Client: The target is a bacterial HotDog ACOT-type domain-containing protein.

Target sequence: MNFHTRKWIKPEDLNPNGSLFGGSLLKWIDEEAAIYAIIQLGNQRVVTKFISEINFVSSARTGDIIEMGITATEFGRTSITLTCHVRNKITRKSILTIDKMVFVNMGPDGVPAPHGKTEITYIKDQFKDEEDSEV

Starting minibinder: DPFTGEFDPNAKHKIFTYKLRAPPPLFRNPDKEFRKKLFEKLDKVFDIVEKAFDEMEKASPEEKKKIFEKAAKDAKKAFEEVQKVIDEHQ

Folding the sequences together gives this model.
């Protein structure tokens, strides 16, 4: 699993007790997972359908650098299933995991549509590949 | 192992696991009032879990079990409030 996304935990990311806000962390995970799904499916219209078990493993604190790894585990006809791991970059201690995140490929009319993908597109440098731009 | 999601009595921290059932879009829902309520309830879950991790870090092994069991009960109730917000939005 590649850990492509990193965050330096700032005070505004935490509640007054110094713990990571659940909403902020889950929002980041959903956003990063949606971006991953968009890239894999080649479609900007994806929606979160389902999030499985959320496993709270340990805390994160201000000054920590965390990293997020996301990968596809299953391709359905109109969906993609991802797994997510969040850990401390330095200590490699697990913070939170999500076993399954299911995204649906949406057509322009707001109805689920087939995406035609059956396997992960391997991307070594996501920021240098501009070959597949629309218009 | 930082990637297990299961209870490990040899781990330094206990694992709290909760299942979320939600209609899409959950966290990117355009309804700002819904998102605000959702995040308030989720923050309570995180506060309970993080406080329990901090307390268990300082506790004896026997006290760790007691802290974990109370926190698991309290966080479960808090997570049920998250689910209630989701259900009421439908």
């Amino acid at each position: 699993m590649n850990f492509h996304t990193r965050k330096w935990i700032k005070p505004e990311d935490l509640n007054p007790n110094g713990s990571l806000f659940g909403g902020s962390l889950l929002k980041w995970i959903d956003e990063e997972a949606a971006i991953y799904a968009i890239i894999q499916l080649g479609n900007q219209r994806v929606v979160t359908k389902f999030i499985s078990e959320i496993n709270f493993v340990s805390s994160a604190r201000t000054g920590d650098i965390i990293e997020m790894g996301i990968t596809a585990t299953e391709f359905g006809r109109t969906s993609i299933t991802l797994t997510c791991h969040v850990r401390n970059k330095i200590t490699r201690k697990s913070i939170l995991t999500i076993d399954k995140m299911v995204f649906v490929n949406m057509g322009p009319d707001g109805v689920p549509a087939p995406h035609g993908k059956t396997e992960i597109t391997y991307i070594k440098d996501q920021f240098k590949d501009e070959e597949d731009s629309e218009v | 192992d930082p990637f297990t999601g299961e209870f490990d009595p040899n781990a330094k921290h206990k694992i709290f696991t909760y299942k979320l059932r939600a209609p899409p879009p959950l966290f990117r829902n355009p309804d700002k009032e819904f998102r605000k309520k959702l995040f308030e309830k989720l923050d309570k879950v995180f506060d309970i879990v993080e406080k329990a991790f901090d307390e268990m870090e300082k506790a004896s092994p026997e006290e760790k079990k007691k802290i974990f069991e109370k926190a698991a009960k309290d966080a479960k109730k808090a997570f049920e409030e998250v689910q209630k917000v989701i259900d009421e939005h439908q």

Consultant: Every structure and binding outcome here is a computed prediction, not a measurement.

Client: Is L42M in the binder an upgrade?

Consultant: No, it is predicted to be more of a sidegrade. Leucine and methionine at this helix position both rest against target L26, so either hydrophobic side chain seems to serve. The starting design remains the parent, the best design so far.

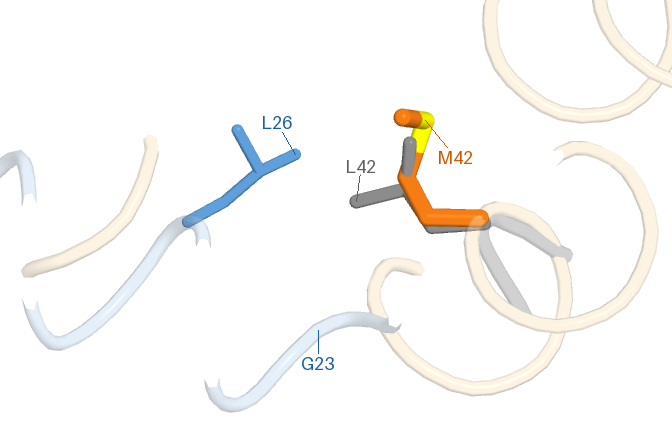
L42M beside target G23 and L26, with the old side chain gray, the new one orange and target residues blue. Dashes in these pictures mark polar contacts in a single prediction; the text counts only contacts that most of the models share.

Client: How would you classify Y18M for affinity: enhancing, neutral or detrimental?

Consultant: Enhancing, by prediction, so it becomes the parent. This strand residue keeps its backbone hydrogen bond to target I54 and its contact with target F56, and now also packs against I54. A flexible methionine may fit this hydrophobic patch better than a rigid ring.

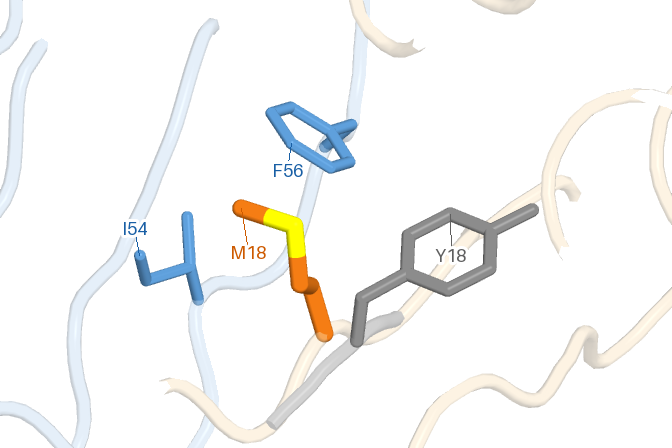
Y18M with target I54 and F56.

Client: Assume E50Y+F53R is introduced. Is binding predicted to drop?

Consultant: No, it is predicted to stay level, and the parent stands. On the helix, Y50 trades hydrogen bonds to target S19 and L20 for one to the target's I95 backbone. R53 gives up packing with target F21, F56 and S58 but bonds to the V57 backbone. Gains and losses may cancel.

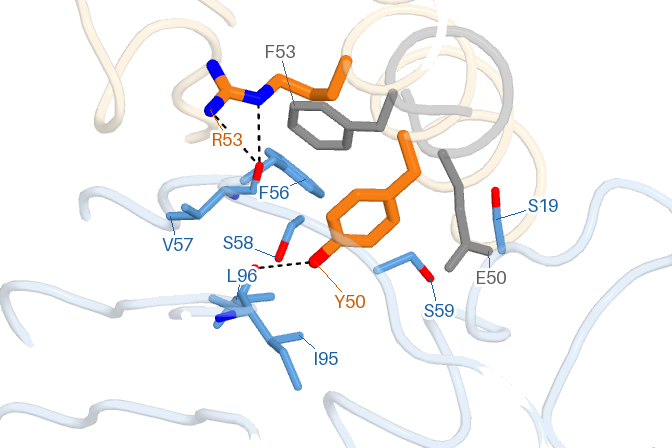
E50Y+F53R with target S19, F56, V57, S58 and I95.

Client: In short, what is the expected effect of R28M+F46E?

Consultant: It is expected to diminish binding greatly. Binder loop residue 28 loses its hydrogen bond to the target's V46 backbone and lies against D30 instead. Helix residue 46 loses target L26 and puts a charge beside target F21 and F56. Burying a carboxylate among aromatic rings is probably costly, though either substitution could contribute.

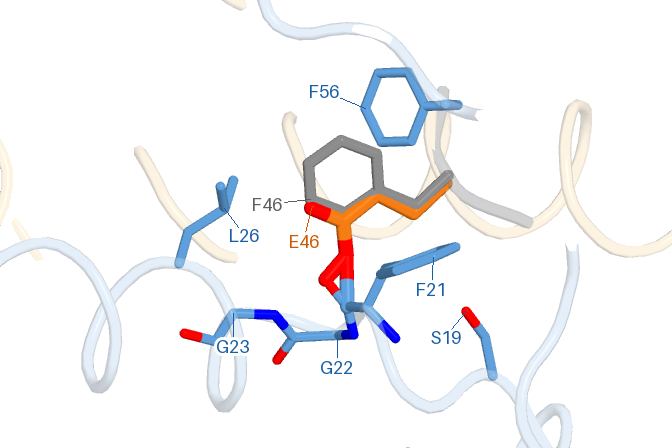
F46E with target F21, G22, L26 and F56.

Client: Is T17S+E57W an upgrade?

Consultant: No, a predicted downgrade. On the binder strand, serine keeps the hydrogen bond to target N55 but, lacking threonine's methyl group, no longer packs against E53. On the helix, tryptophan only grazes target R61, where glutamate forms a salt bridge. Either loss may matter.

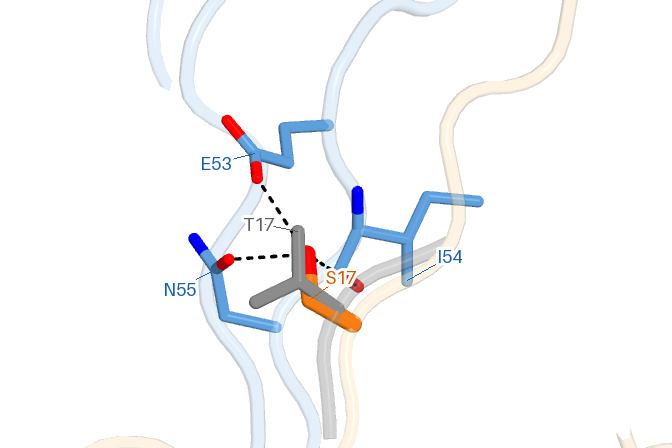
T17S with target E53, I54 and N55.

Client: Is F3A+L26K enhancing, neutral or detrimental?

Consultant: Strongly detrimental, as modelled. In the parent's loops, F3 brushes target F56, and L26 sits against target T48 and I51. The candidate has no reliably predicted binding arrangement, so its contacts are unknown. Losing hydrophobic side chains could disturb either the interface or the binder's own fold.

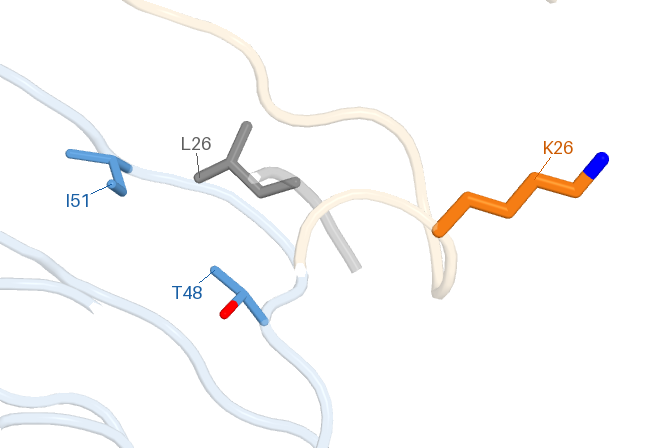
L26K with target T48 and I51, the candidate overlaid on the parent's pose.

Client: With K12V+F16W, is binding predicted to drop?

Consultant: Yes, it is predicted to drop sharply. Binder loop residue 12 goes from no lasting contact to skimming target N55 and V57. On the strand, W16 still touches target F56 but loses the backbone hydrogen bond to it, and binder T17 loses its bond to target N55. The larger ring may disrupt strand pairing, though its effect isn't isolated.

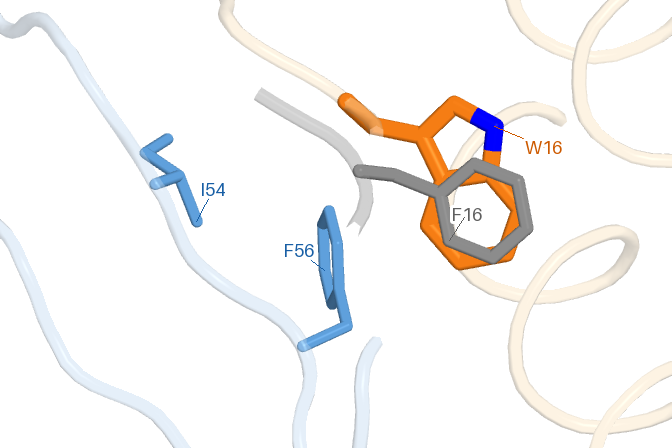
F16W with target I54 and F56, the parent overlaid on the candidate's pose.

Client: What should I expect from F53Y+E57I?

Consultant: It is expected to diminish binding. On the helix, Y53 gains a hydrogen bond to target K93 and contact with S59, but leaves F21 and V57. Binder I57 cannot keep the salt bridge to target R61. The new contacts apparently don't repay the losses.

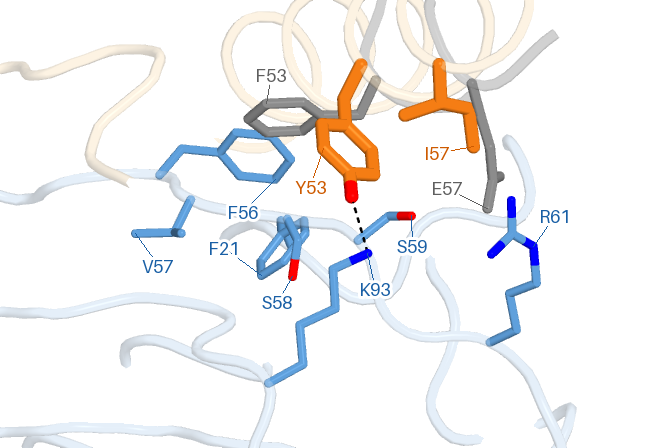
F53Y+E57I with target F21, F56, V57, R61 and K93.

Client: Would M18L+E50R be an upgrade?

Consultant: No, it is computed to be a downgrade. Leucine retains methionine's strand contacts. On the helix, R50 bonds to the backbone of target N17 instead of L20, and binder residues 46, 50 and 53 all lose touch with target F21. That loosened packing may be the cost, but neither substitution can be blamed alone.

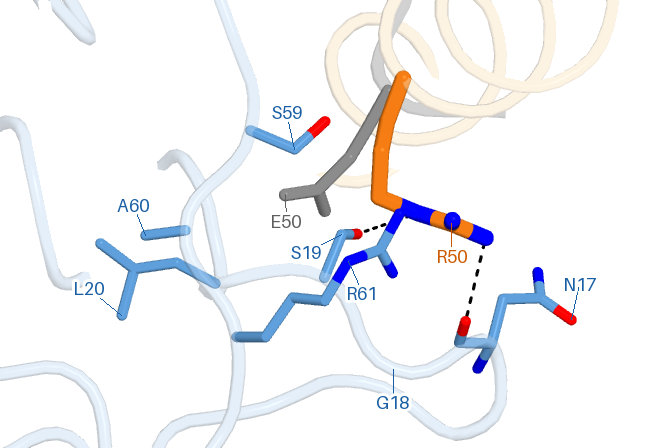
E50R with target N17, S19, L20 and S59.

Client: How do you classify F53Y alone?

Consultant: Detrimental to predicted affinity. Tyrosine still lies against target F56, V57 and S58 and adds a hydrogen bond to the F56 backbone, but loses F21. Its hydroxyl may shift the ring into a poorer fit. The parent still carries only Y18M.

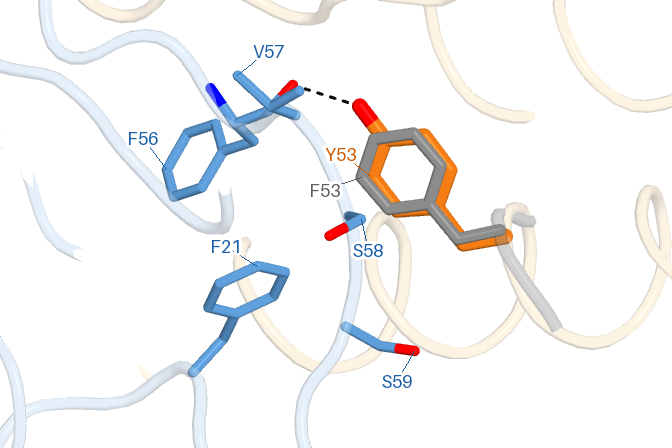
F53Y with target F21, F56, V57 and S58.

Client: Suppose K14Q+E50Q is introduced. Does predicted binding drop?

Consultant: No, it is predicted to rise, and both substitutions enter the parent. Binder loop residue 14 stays at the fringe of target F56 and V57. On the helix, Q50 keeps the hydrogen bond to the target's L20 backbone and adds one to that of A60, while losing the S19 bond and F21 contact. An amide both donates and accepts hydrogen bonds, which may suit these loops, although K14Q could also contribute.

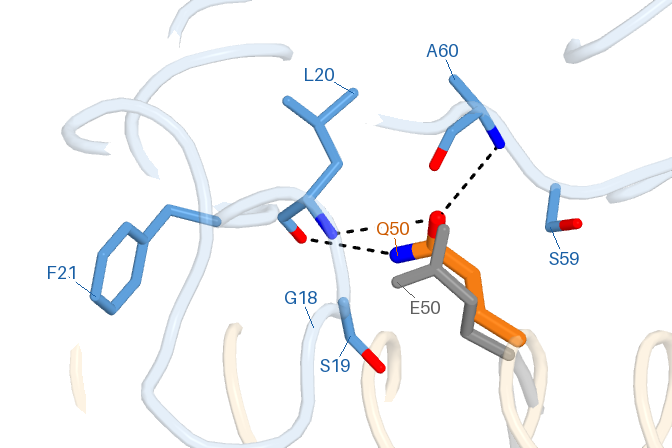
E50Q with target S19, L20, F21, S59 and A60.

Client: For my report, what is the expected effect of R21G+V49K?

Consultant: It is expected to weaken binding greatly. Binder loop residue 21 hardly reaches target F50 and I51 either way, and helix residue 49 still meets target F56, so the contacts explain little. Lysine may bring an unwelcome charge to that ring, or glycine may loosen the loop.

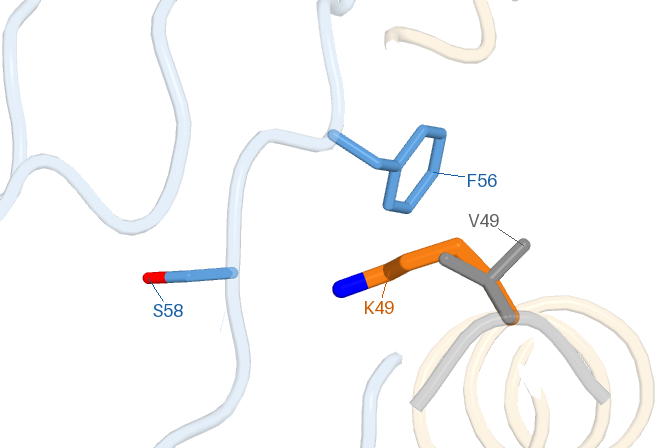
V49K with target F56 and S58.

Client: Is R21K an upgrade?

Consultant: No, a predicted sidegrade, so the parent is unchanged. Arginine's faint contact with target F50 and I51 disappears with lysine, suggesting that it contributes little.

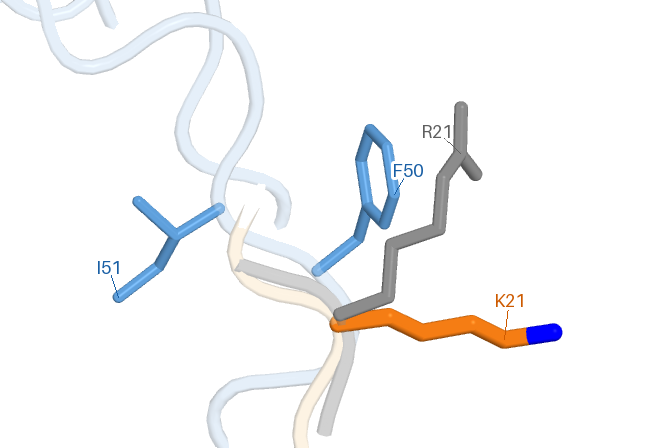
R21K with target F50 and I51.

Client: Where does P25N+F39D fall: enhancing, neutral or detrimental?

Consultant: Enhancing, as computed, and this candidate becomes the parent. In the binder loop, proline makes no stable contact, whereas N25 nestles against target V47 and hydrogen-bonds to the T48 backbone, including through its own backbone. On the helix, D39 keeps target G23 but loses packing with K27. Asparagine supplies hydrogen-bond donors that proline lacks, a plausible advantage, but the gain belongs to the pair.

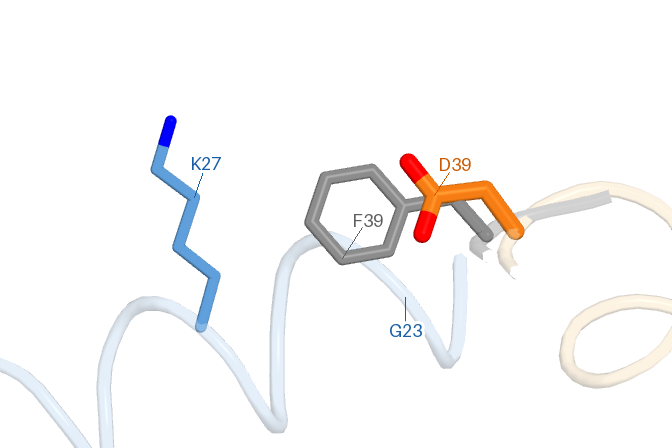
F39D with target G23 and K27.

Client: Assume N25Y+D47L is introduced. Is binding predicted to fall?

Consultant: Yes, it is predicted to fall steeply. Binder Y25 keeps target V47 but loses the bonds to T48. On the helix, L47 touches target N17 and S19, but aspartate's hydrogen bonds to them and to N15 are gone. Leucine probably covers polar groups without satisfying them, though both sites may share the cost.

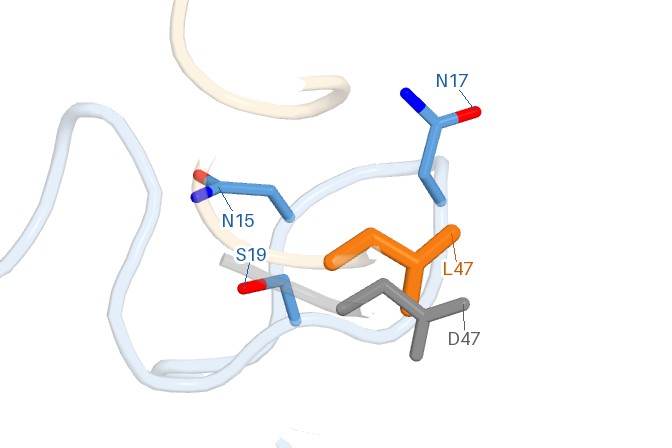
D47L with target N15, N17 and S19.

Client: Briefly, what is N25R expected to do?

Consultant: It is expected to diminish binding. Like tyrosine, arginine keeps contact with target V47 and forfeits the bonds to T48. With no second substitution involved, this suggests that compact asparagine fits that backbone better.

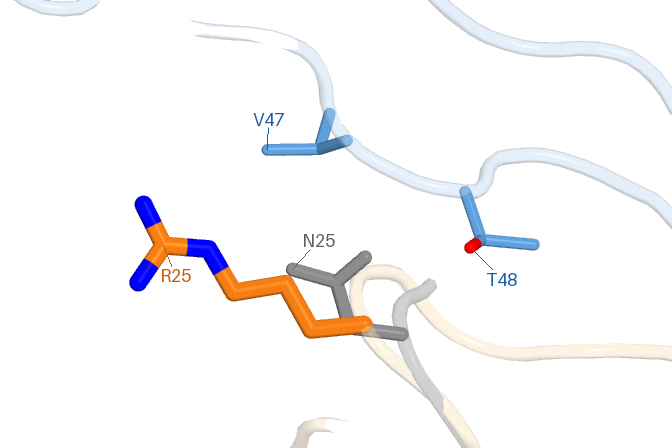
N25R with target V47 and T48.

Client: Is I15M an upgrade?

Consultant: No, it is modelled as a sidegrade and isn't kept. Methionine in this binder loop settles against target N55 and V57, which isoleucine only skims, but the closer contact brings no evident benefit.

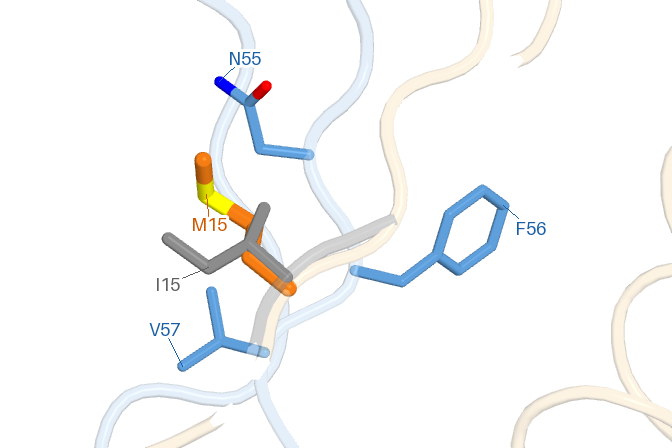
I15M with target N55, F56 and V57.

Client: Which design is best overall, and what does this target want from a binder?

Consultant: The best carries K14Q+Y18M+P25N+F39D+E50Q. It is predicted to bind far better than the start, with a confidently modelled interface.

Its sequence: DPFTGEFDPNAKHQIFTMKLRAPPNLFRNPDKEFRKKLDEKLDKVFDIVQKAFDEMEKASPEEKKKIFEKAAKDAKKAFEEVQKVIDEHQ

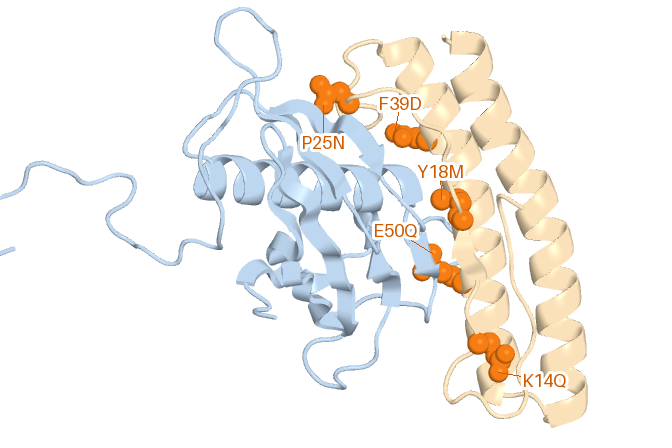
The final complex, with the target pale blue, the binder pale orange and side chains that differ from the start as orange spheres.

Consultant: The predictions favor a binder strand paired with target I54 and F56, with phenylalanine at 16, threonine at 17 and flexible methionine at 18. Alongside it, the binder helix lays hydrophobic L42, F46, V49 and F53 over the surface around target L26 and F56.

Around that core, they favor well-matched polar side chains: binder N25 at the target's T48 backbone, D47 at target N15, N17 and S19, and Q50 at the target's L20 backbone. Binder R28 forms a salt bridge with target D30, as binder D54 and E57 do with target R61. Much of this rests on modelled contacts or paired substitutions, so individual contributions remain uncertain.

The predictions argue against charges at binder 46 and 49, tryptophan at 16, tyrosine at 53, large side chains at 25, and hydrophobic replacements at 47 or 57. They also favor keeping binder F3 and L26, while tolerating conservative substitutions at 15, 21 and 42.